User: The target is the zinc chelation protein SecC from Alteromonas.

Target sequence: MTCYCGSKRTFAECCGPVIQCDTAKSPEQLMRSRYSAYCVEDYDYILNTYAHSPRASLSVLQLRESAANTQWLGLRIVATRDHLVTFAAYFKETNTLKCLQETSLFVIENNKWRYLRGDIAHLGTAKLSRNDSCFCGSGNKFKKCCLAKI

Starting minibinder: ERKIRKFLNFNPLLDTIYDENGNVKYIIGVLHYREEDDDDDGLYKYVLYIIKEEDGNSSLVADIDVKFSTDDPEEVMANIKKIADEIIKKVEQ

Computed backbone of the complex, before any changes:
């Protein structure tokens, strides 16, 4: 089974070890592991990988509640540069295909990558046409791939 | 309350300041964005962030919105360097 984050490796070869051992080596690897953690509902990992400052105002309960009605469908890494990752995450909410587009900023605390904050470019209905390339990264058109799954 | 900002599809403009030993000391990043309610004032909006690197740690020492009358990368970075130099000077005090 391929990893939730869309890397084409298995979860056991990709995000699994990173989540278990807190070993992300880059902002991108941390972003992918946090996405996979949302998919498997490991909110302790999500909380513990926030940078210290934002973590103080969050709880596992808040994180769980914010994602309670979300079915994660796929992640596309749009760009990475230095401490930044721009991504699009696709999810289903109340039978609506939605997309979160964010540029996330990461920092290093005690030699570990941590998520500091995100600037949201879009949160709402996904603007994806039937003939667009699917968000899963398969190379297939959306209509012949993930459209049938939503 | 979260603010919606549409970052224009490009890599951030980056500059790096090194210490005496050649290690990264500061990272200066600039992101061009638009807001839903943008004024039609002919100005381009950017986020300036500055990260200080120190002994395996990073800290955000600037996270500010700036506006310029240009979207030319060289002119934007020249303006940013002036602002960043002032901020870094204060951080070093």
């Amino acid at each position: 089974m391929t990893c939730y984050c869309g890397s084409k490796r298995t979860f056991a070869e990709c995000c699994g070890p990173v989540i278990q051992c807190d070993t992300a080596k880059s902002p991108e690897q941390l972003m992918r592991s946090r996405y996979s953690a949302y998919c498997v509902e490991d909110y302790d990992y999500i909380l513990n990988t926030y940078a210290h400052s934002p973590r103080a105002s969050l709880s596992v309960l808040q994180l769980r509640e914010s994602a309670a009605n979300t079915q994660w469908l796929g992640l596309r890494i749009v760009a990475t540069r230095d401490h930044l990752v721009t991504f699009a995450a696709y999810f289903k909410e109340t039978n609506t295909l939605k997309c979160l587009q964010e540029t996330s900023l990461f920092v290093i605390e005690n030699n570990k990558w941590r998520y500091l904050r995100g600037d949201i470019a879009h949160l709402g209905t996904a603007k994806l046409s039937r003939n667009d390339s699917c968000f899963c990264g398969s190379g297939n058109k959306f209509k012949k791939c993930c459209l049938a799954k939503i | 309350e979260r603010k919606i900002r549409k970052f224009l599809n490009f890599n951030p403009l980056l500059d790096t300041i090194y210490d005496e030993n050649g290690n990264v000391k500061y990272i200066i990043g600039v992101l061009h964005y638009r807001e839903e309610d943008d004024d039609d004032d002919g100005l381009y909006k950017y986020v300036l962030y500055i990260i200080k690197e120190e002994d395996g740690n990073s800290s955000l020492v600037a996270d500010i919105d700036v506006k310029f009358s240009t979207d030319d990368p060289e002119e934007v970075m020249a303006n940013i360097k002036k602002i960043a130099d002032e901020i870094i000077k204060k951080v070093e005090q």

Reply: None of these binders has been made or tested, so all structures and binding effects are predictions.

User: Does Leu14Gln in the binder favour binding or disfavour it?

Reply: Neither, the prediction suggests. Leucine, in the binder's second strand, rests against target Arg81, whereas glutamine hydrogen-bonds to target Asp82, and binder Ile4 also reaches target Ala121. The exchange seems even, and the starting design remains the running best.

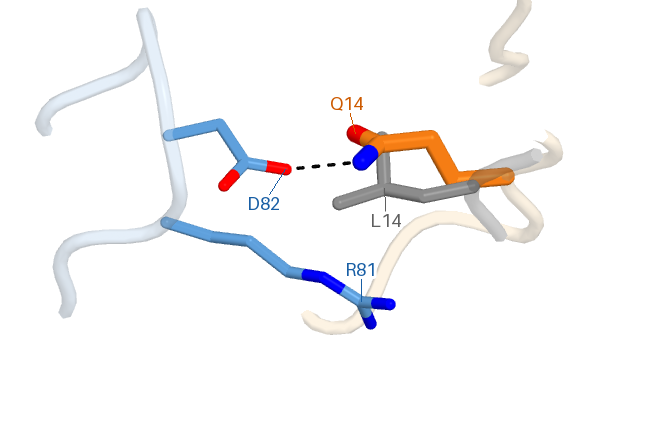
Leu14Gln beside target Arg81 and Asp82, with the old side chain gray, the new one orange and target residues blue. Each close-up shows one of several predicted models, with close polar atoms joined by dashes; the description keeps to bonds found in a majority of the models.

User: Ile4Val: good idea or bad idea?

Reply: Neither, really; predicted binding holds steady. The shorter side chain, in the first strand, trades target Ile120 for Ala121, one hydrophobic contact for another. The change is not kept.

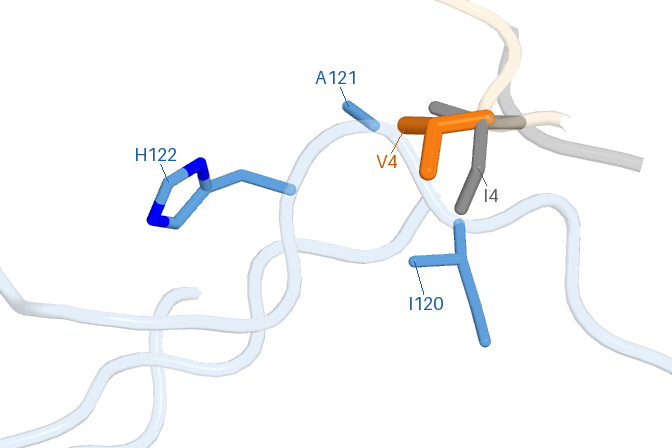
Ile4Val near target Ile120, Ala121 and His122.

User: Is Asn11Ile harmful or helpful to the complex?

Reply: Roughly neutral, as modelled. Whether polar or hydrophobic, this loop residue only grazes target Ala79 and Arg81. Asparagine stays.

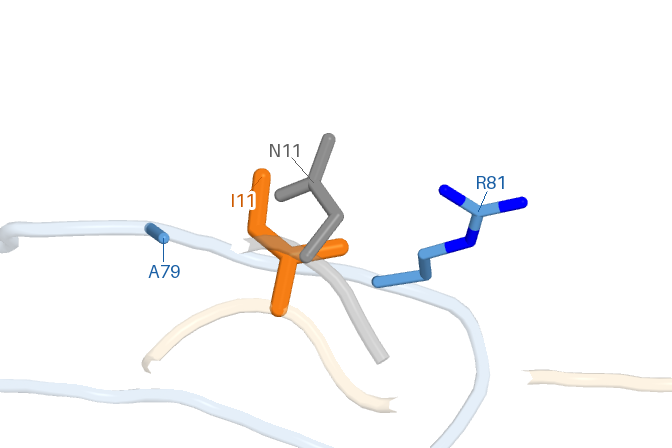
Asn11Ile beside target Ala79 and Arg81.

User: Do Phe7Arg and Asp63Gln together favour binding?

Reply: They are predicted to disfavour it. Phe7, in the first strand, lies against target Asp119, and Asp63, in the fifth, forms a salt bridge with target Arg117. The variant cannot be placed reliably on the target; losing the ring or the charge pair could be responsible.

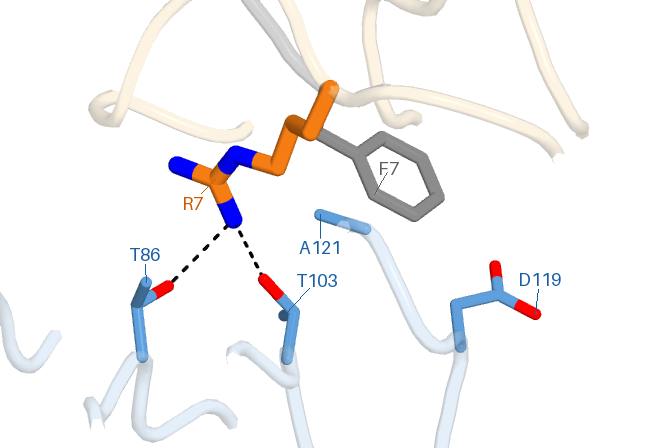
Phe7Arg among target Thr86, Thr103, Asp119 and Ala121.

User: Is Tyr49Ser a good idea or a bad one?

Reply: A bad one; predicted binding drops. This fourth-strand tyrosine covers target Leu84 and Leu105. Serine is probably too small and polar for that hydrophobic patch, and no dependable bound arrangement emerges.

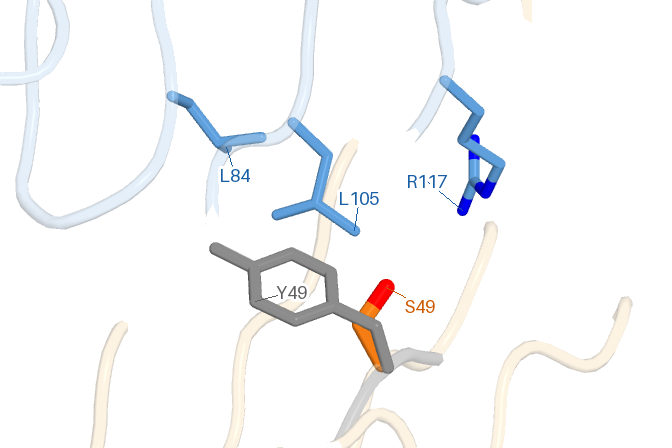
Tyr49Ser near target Leu84, Leu105 and Arg117.

User: Does Arg2Asn harm or help?

Reply: It harms the modelled complex, leaving the binder's placement uncertain. This loop arginine has no consistent target contact in the starting design, so the contacts do not explain the loss.

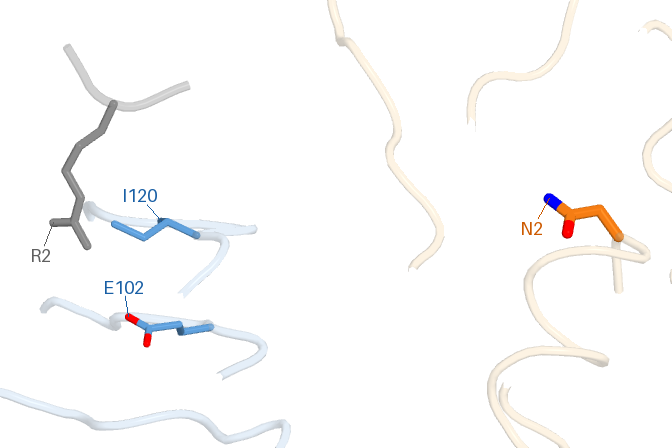
Arg2Asn with target Glu102 and Ile120.

User: Do Asn11Trp and Ile27Asn favour binding or disfavour it?

Reply: They disfavour it in the prediction. Binder Asn11 only brushes the target, while Ile27, in the third strand, sits against target Asp82. Added bulk or lost packing may matter, but the pair yields no trustworthy complex and neither change is isolated.

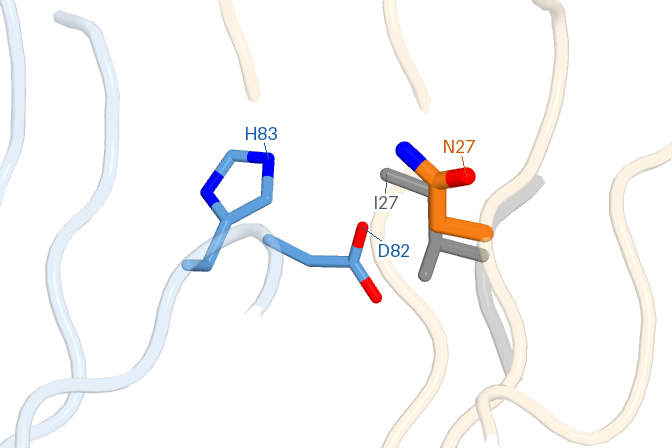
Ile27Asn beside target Asp82 and His83.

User: Val47Leu: good or bad for binding?

Reply: Good; predicted affinity rises, making this the running best. Valine, in the fourth strand, skims target Arg117, and the longer leucine skims Asp119 as well. It may fill space better, though such light contacts explain little.

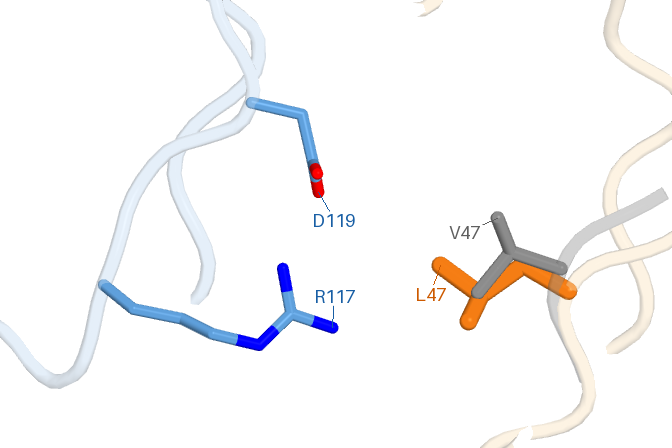
Val47Leu near target Arg117 and Asp119.

User: Is adding Phe10Tyr harmful or helpful?

Reply: Very helpful, by the prediction. This loop phenylalanine contacts target Ala79, Thr80, Arg81, Leu84 and Thr86. Tyrosine instead lies against target Val78 and Thr86 and hydrogen-bonds to Gln101, while binder Pro12 settles onto target Leu84. The added hydroxyl plausibly anchors the ring by giving it a polar partner. The running best now carries Val47Leu and Phe10Tyr.

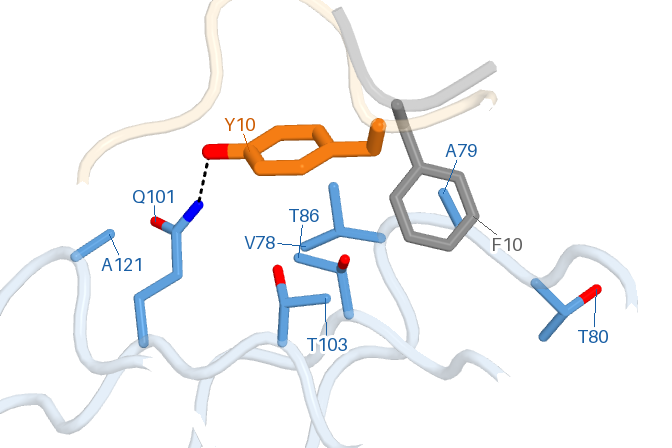
Phe10Tyr among target residues including Val78, Ala79, Thr86 and Gln101.

User: Does Glu1Asp with Leu47Thr favour binding?

Reply: The pair strongly disfavours predicted binding and gives no clear docking position. Binder Glu1, at the chain's tip, has no stable target partner, and Leu47 lightly touches target Arg117 and Asp119. Smaller, polar threonine may undo leucine's benefit, but this trial cannot separate the changes.

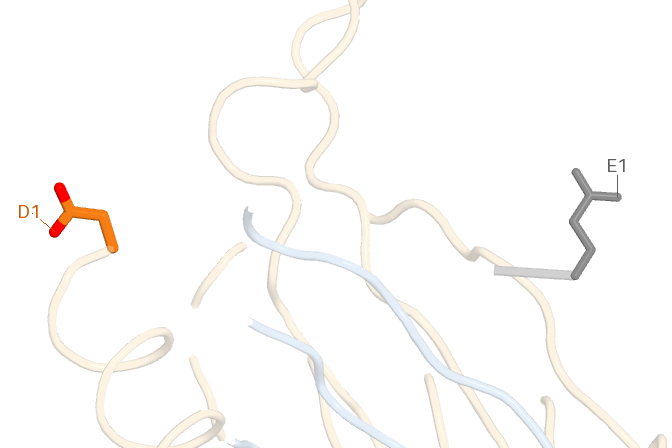
Glu1Asp, with no target residue close enough to draw.

User: Ile51Lys plus Glu53Asn: good idea or bad idea?

Reply: Bad idea; computed binding falls sharply. Both fourth-strand residues hold target His83, Ile51 by packing and Glu53 by a hydrogen bond. A charged lysine and a shorter asparagine may break that grip, although the new contacts are too uncertain to read.

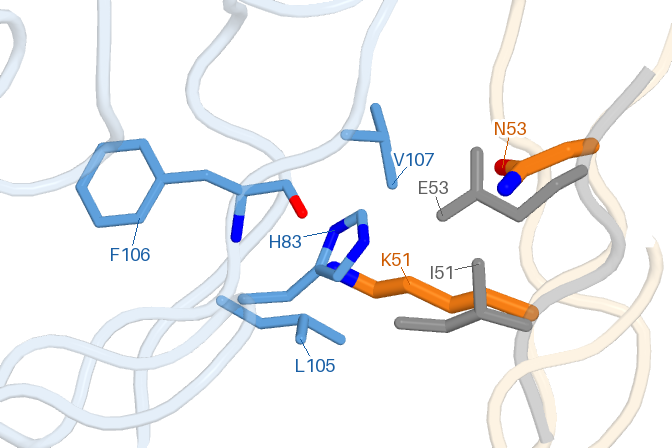
Ile51Lys and Glu53Asn near target His83, Leu105, Phe106 and Val107.

User: Is Gly29Glu harmful or helpful?

Reply: Very harmful, as predicted. This third-strand glycine has no lasting target contact. Glutamate forms a salt bridge with target Arg81 and touches Leu84, but approaches the negative Asp82. Elsewhere, binder Ile4 and Tyr10 gain packing, while Arg2 loses the hold it now has on target Glu102 and Ile120, and binder Lys3 loses its backbone hydrogen bond to that isoleucine. Repulsion and these losses probably outweigh the gains.

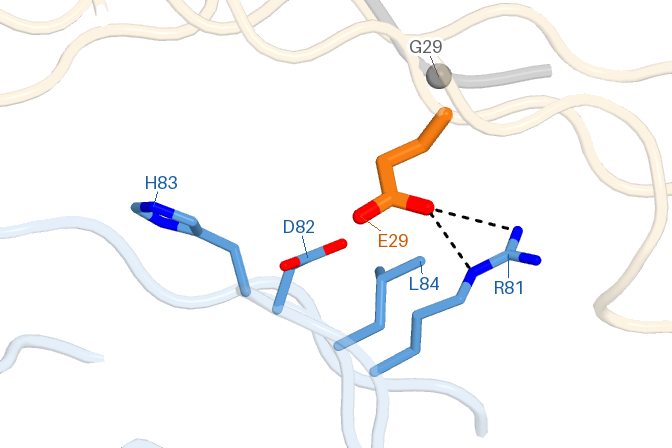
Gly29Glu beside target Arg81, Asp82, His83 and Leu84.

User: Does Leu14Met favour binding or disfavour it?

Reply: It is predicted to disfavour it. Packing moves from target Arg81 to Asp82. Glutamine makes a similar move without cost in the starting design, perhaps because it offers a compensating hydrogen bond that methionine lacks.

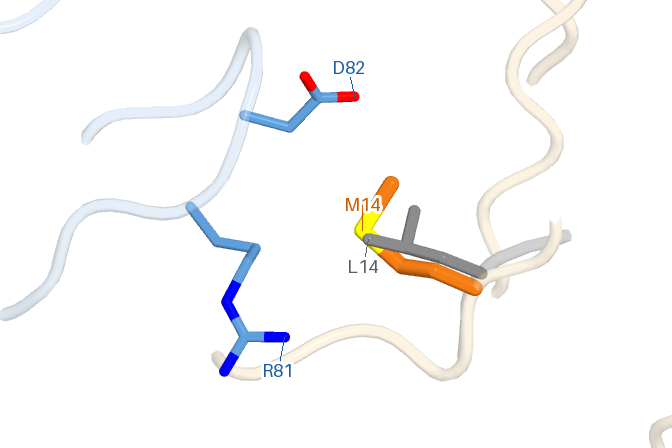
Leu14Met beside target Arg81 and Asp82.

User: And Leu14Glu, good idea or bad?

Reply: Bad; expected binding drops steeply. Glutamate keeps leucine's packing against target Arg81 and adds a salt bridge, but brings its charge near target Asp82. Since uncharged glutamine is tolerated in the earlier trial, repulsion is a likely cause, echoing Gly29Glu.

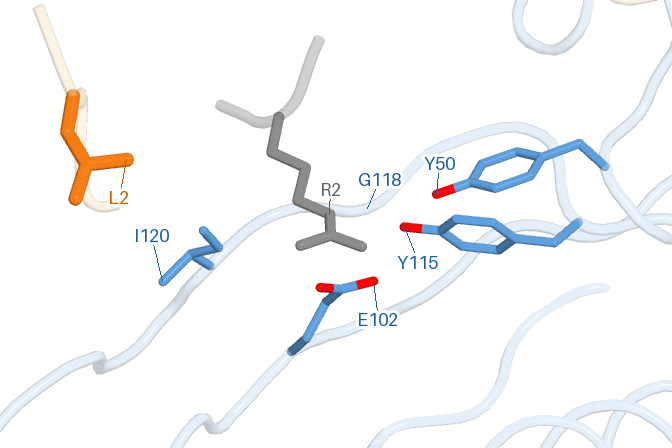
Leu14Glu beside target Arg81 and Asp82.

User: Are Arg2Leu and Leu31Phe harmful or helpful together?

Reply: Severely harmful to the predicted complex, which has no convincing arrangement. Arg2 pairs with target Glu102 and leans on Ile120, while binder Leu31, in the third strand, just reaches target Leu84. Leucine cannot keep the salt bridge and phenylalanine may crowd its surroundings, so either could contribute.

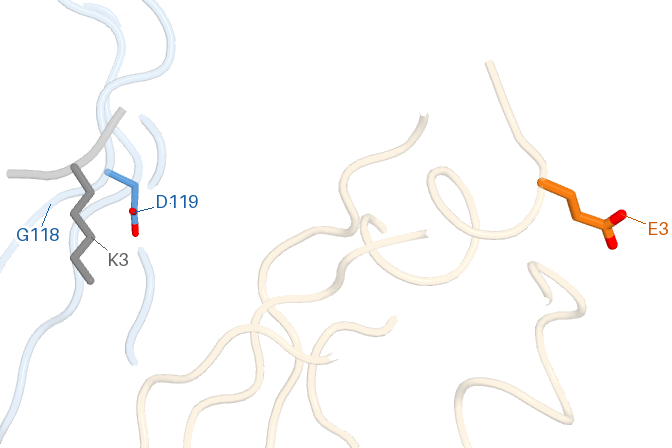
Arg2Leu among target residues including Glu102, Tyr115 and Ile120.

User: Does Lys3Glu favour binding?

Reply: It strongly disfavours it in the prediction, and the bound position becomes unclear. Lys3, in the first strand, bonds backbone to backbone with target Ile120. Glutamate could do the same, so that contact does not explain the result; reversing the charge near target Asp119 might.

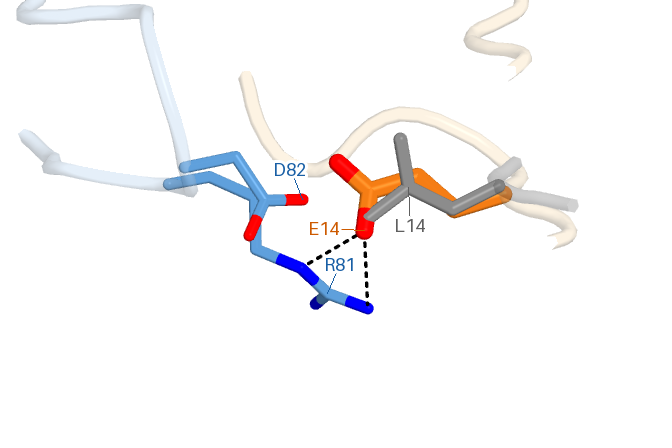
Lys3Glu near target Gly118 and Asp119.

User: Glu1Asp with Ile51Leu: good idea or bad idea?

Reply: Good idea; predicted affinity rises, and both join the running best. Unlike the unengaged glutamate, Asp1 brushes target Arg117 and Gly118. Leu51 preserves isoleucine's packing against target His83, and binder Leu31 closes onto target Leu84. The fit may be snugger, but neither change can be credited alone.

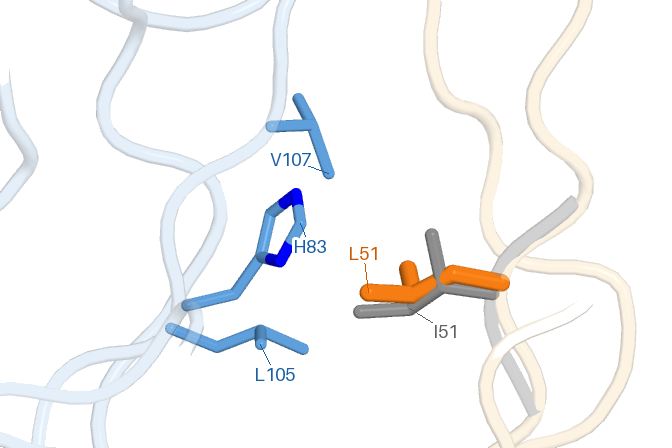
Ile51Leu near target His83, Leu105 and Val107.

User: Which design is best overall?

Reply: The one carrying Glu1Asp, Phe10Tyr, Val47Leu and Ile51Leu. It has a confidently modelled interface and is predicted to bind far better than the start.

Its sequence: DRKIRKFLNYNPLLDTIYDENGNVKYIIGVLHYREEDDDDDGLYKYLLYILKEEDGNSSLVADIDVKFSTDDPEEVMANIKKIADEIIKKVEQ

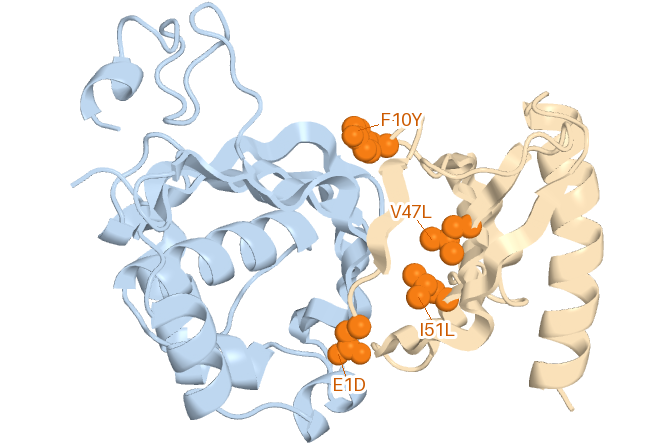
The final complex, with the target pale blue, the binder pale orange and side chains that differ from the start as orange spheres.

User: What does this target want from a binder?

Reply: The predictions favour tyrosine at binder position 10, combining ring packing with a hydrogen bond to target Gln101, and leucine at 47. They also favour hydrophobic cover: binder Pro12, Leu31 and Tyr49 on target Leu84, and binder Leu14 against target Arg81. Target His83 is held by an aliphatic side chain at 51 and a hydrogen-bonding glutamate at 53, though these are only changed in pairs.

In the final model, binder Lys3 and Arg5 make backbone hydrogen bonds with target Ile120, as binder Ser58 does with target Ile108. Binder Arg2, Arg5 and Asp63 meet opposite charges on target Glu102, Asp119 and Arg117 respectively, and binder Phe7 and Leu60 add packing.

The predictions argue against serine at binder position 49, methionine at 14, removing the arginine at 2 and reversing the charge at 3. They also disfavour glutamate at 14 or 29, where a salt bridge to target Arg81 comes with a like charge next door at Asp82.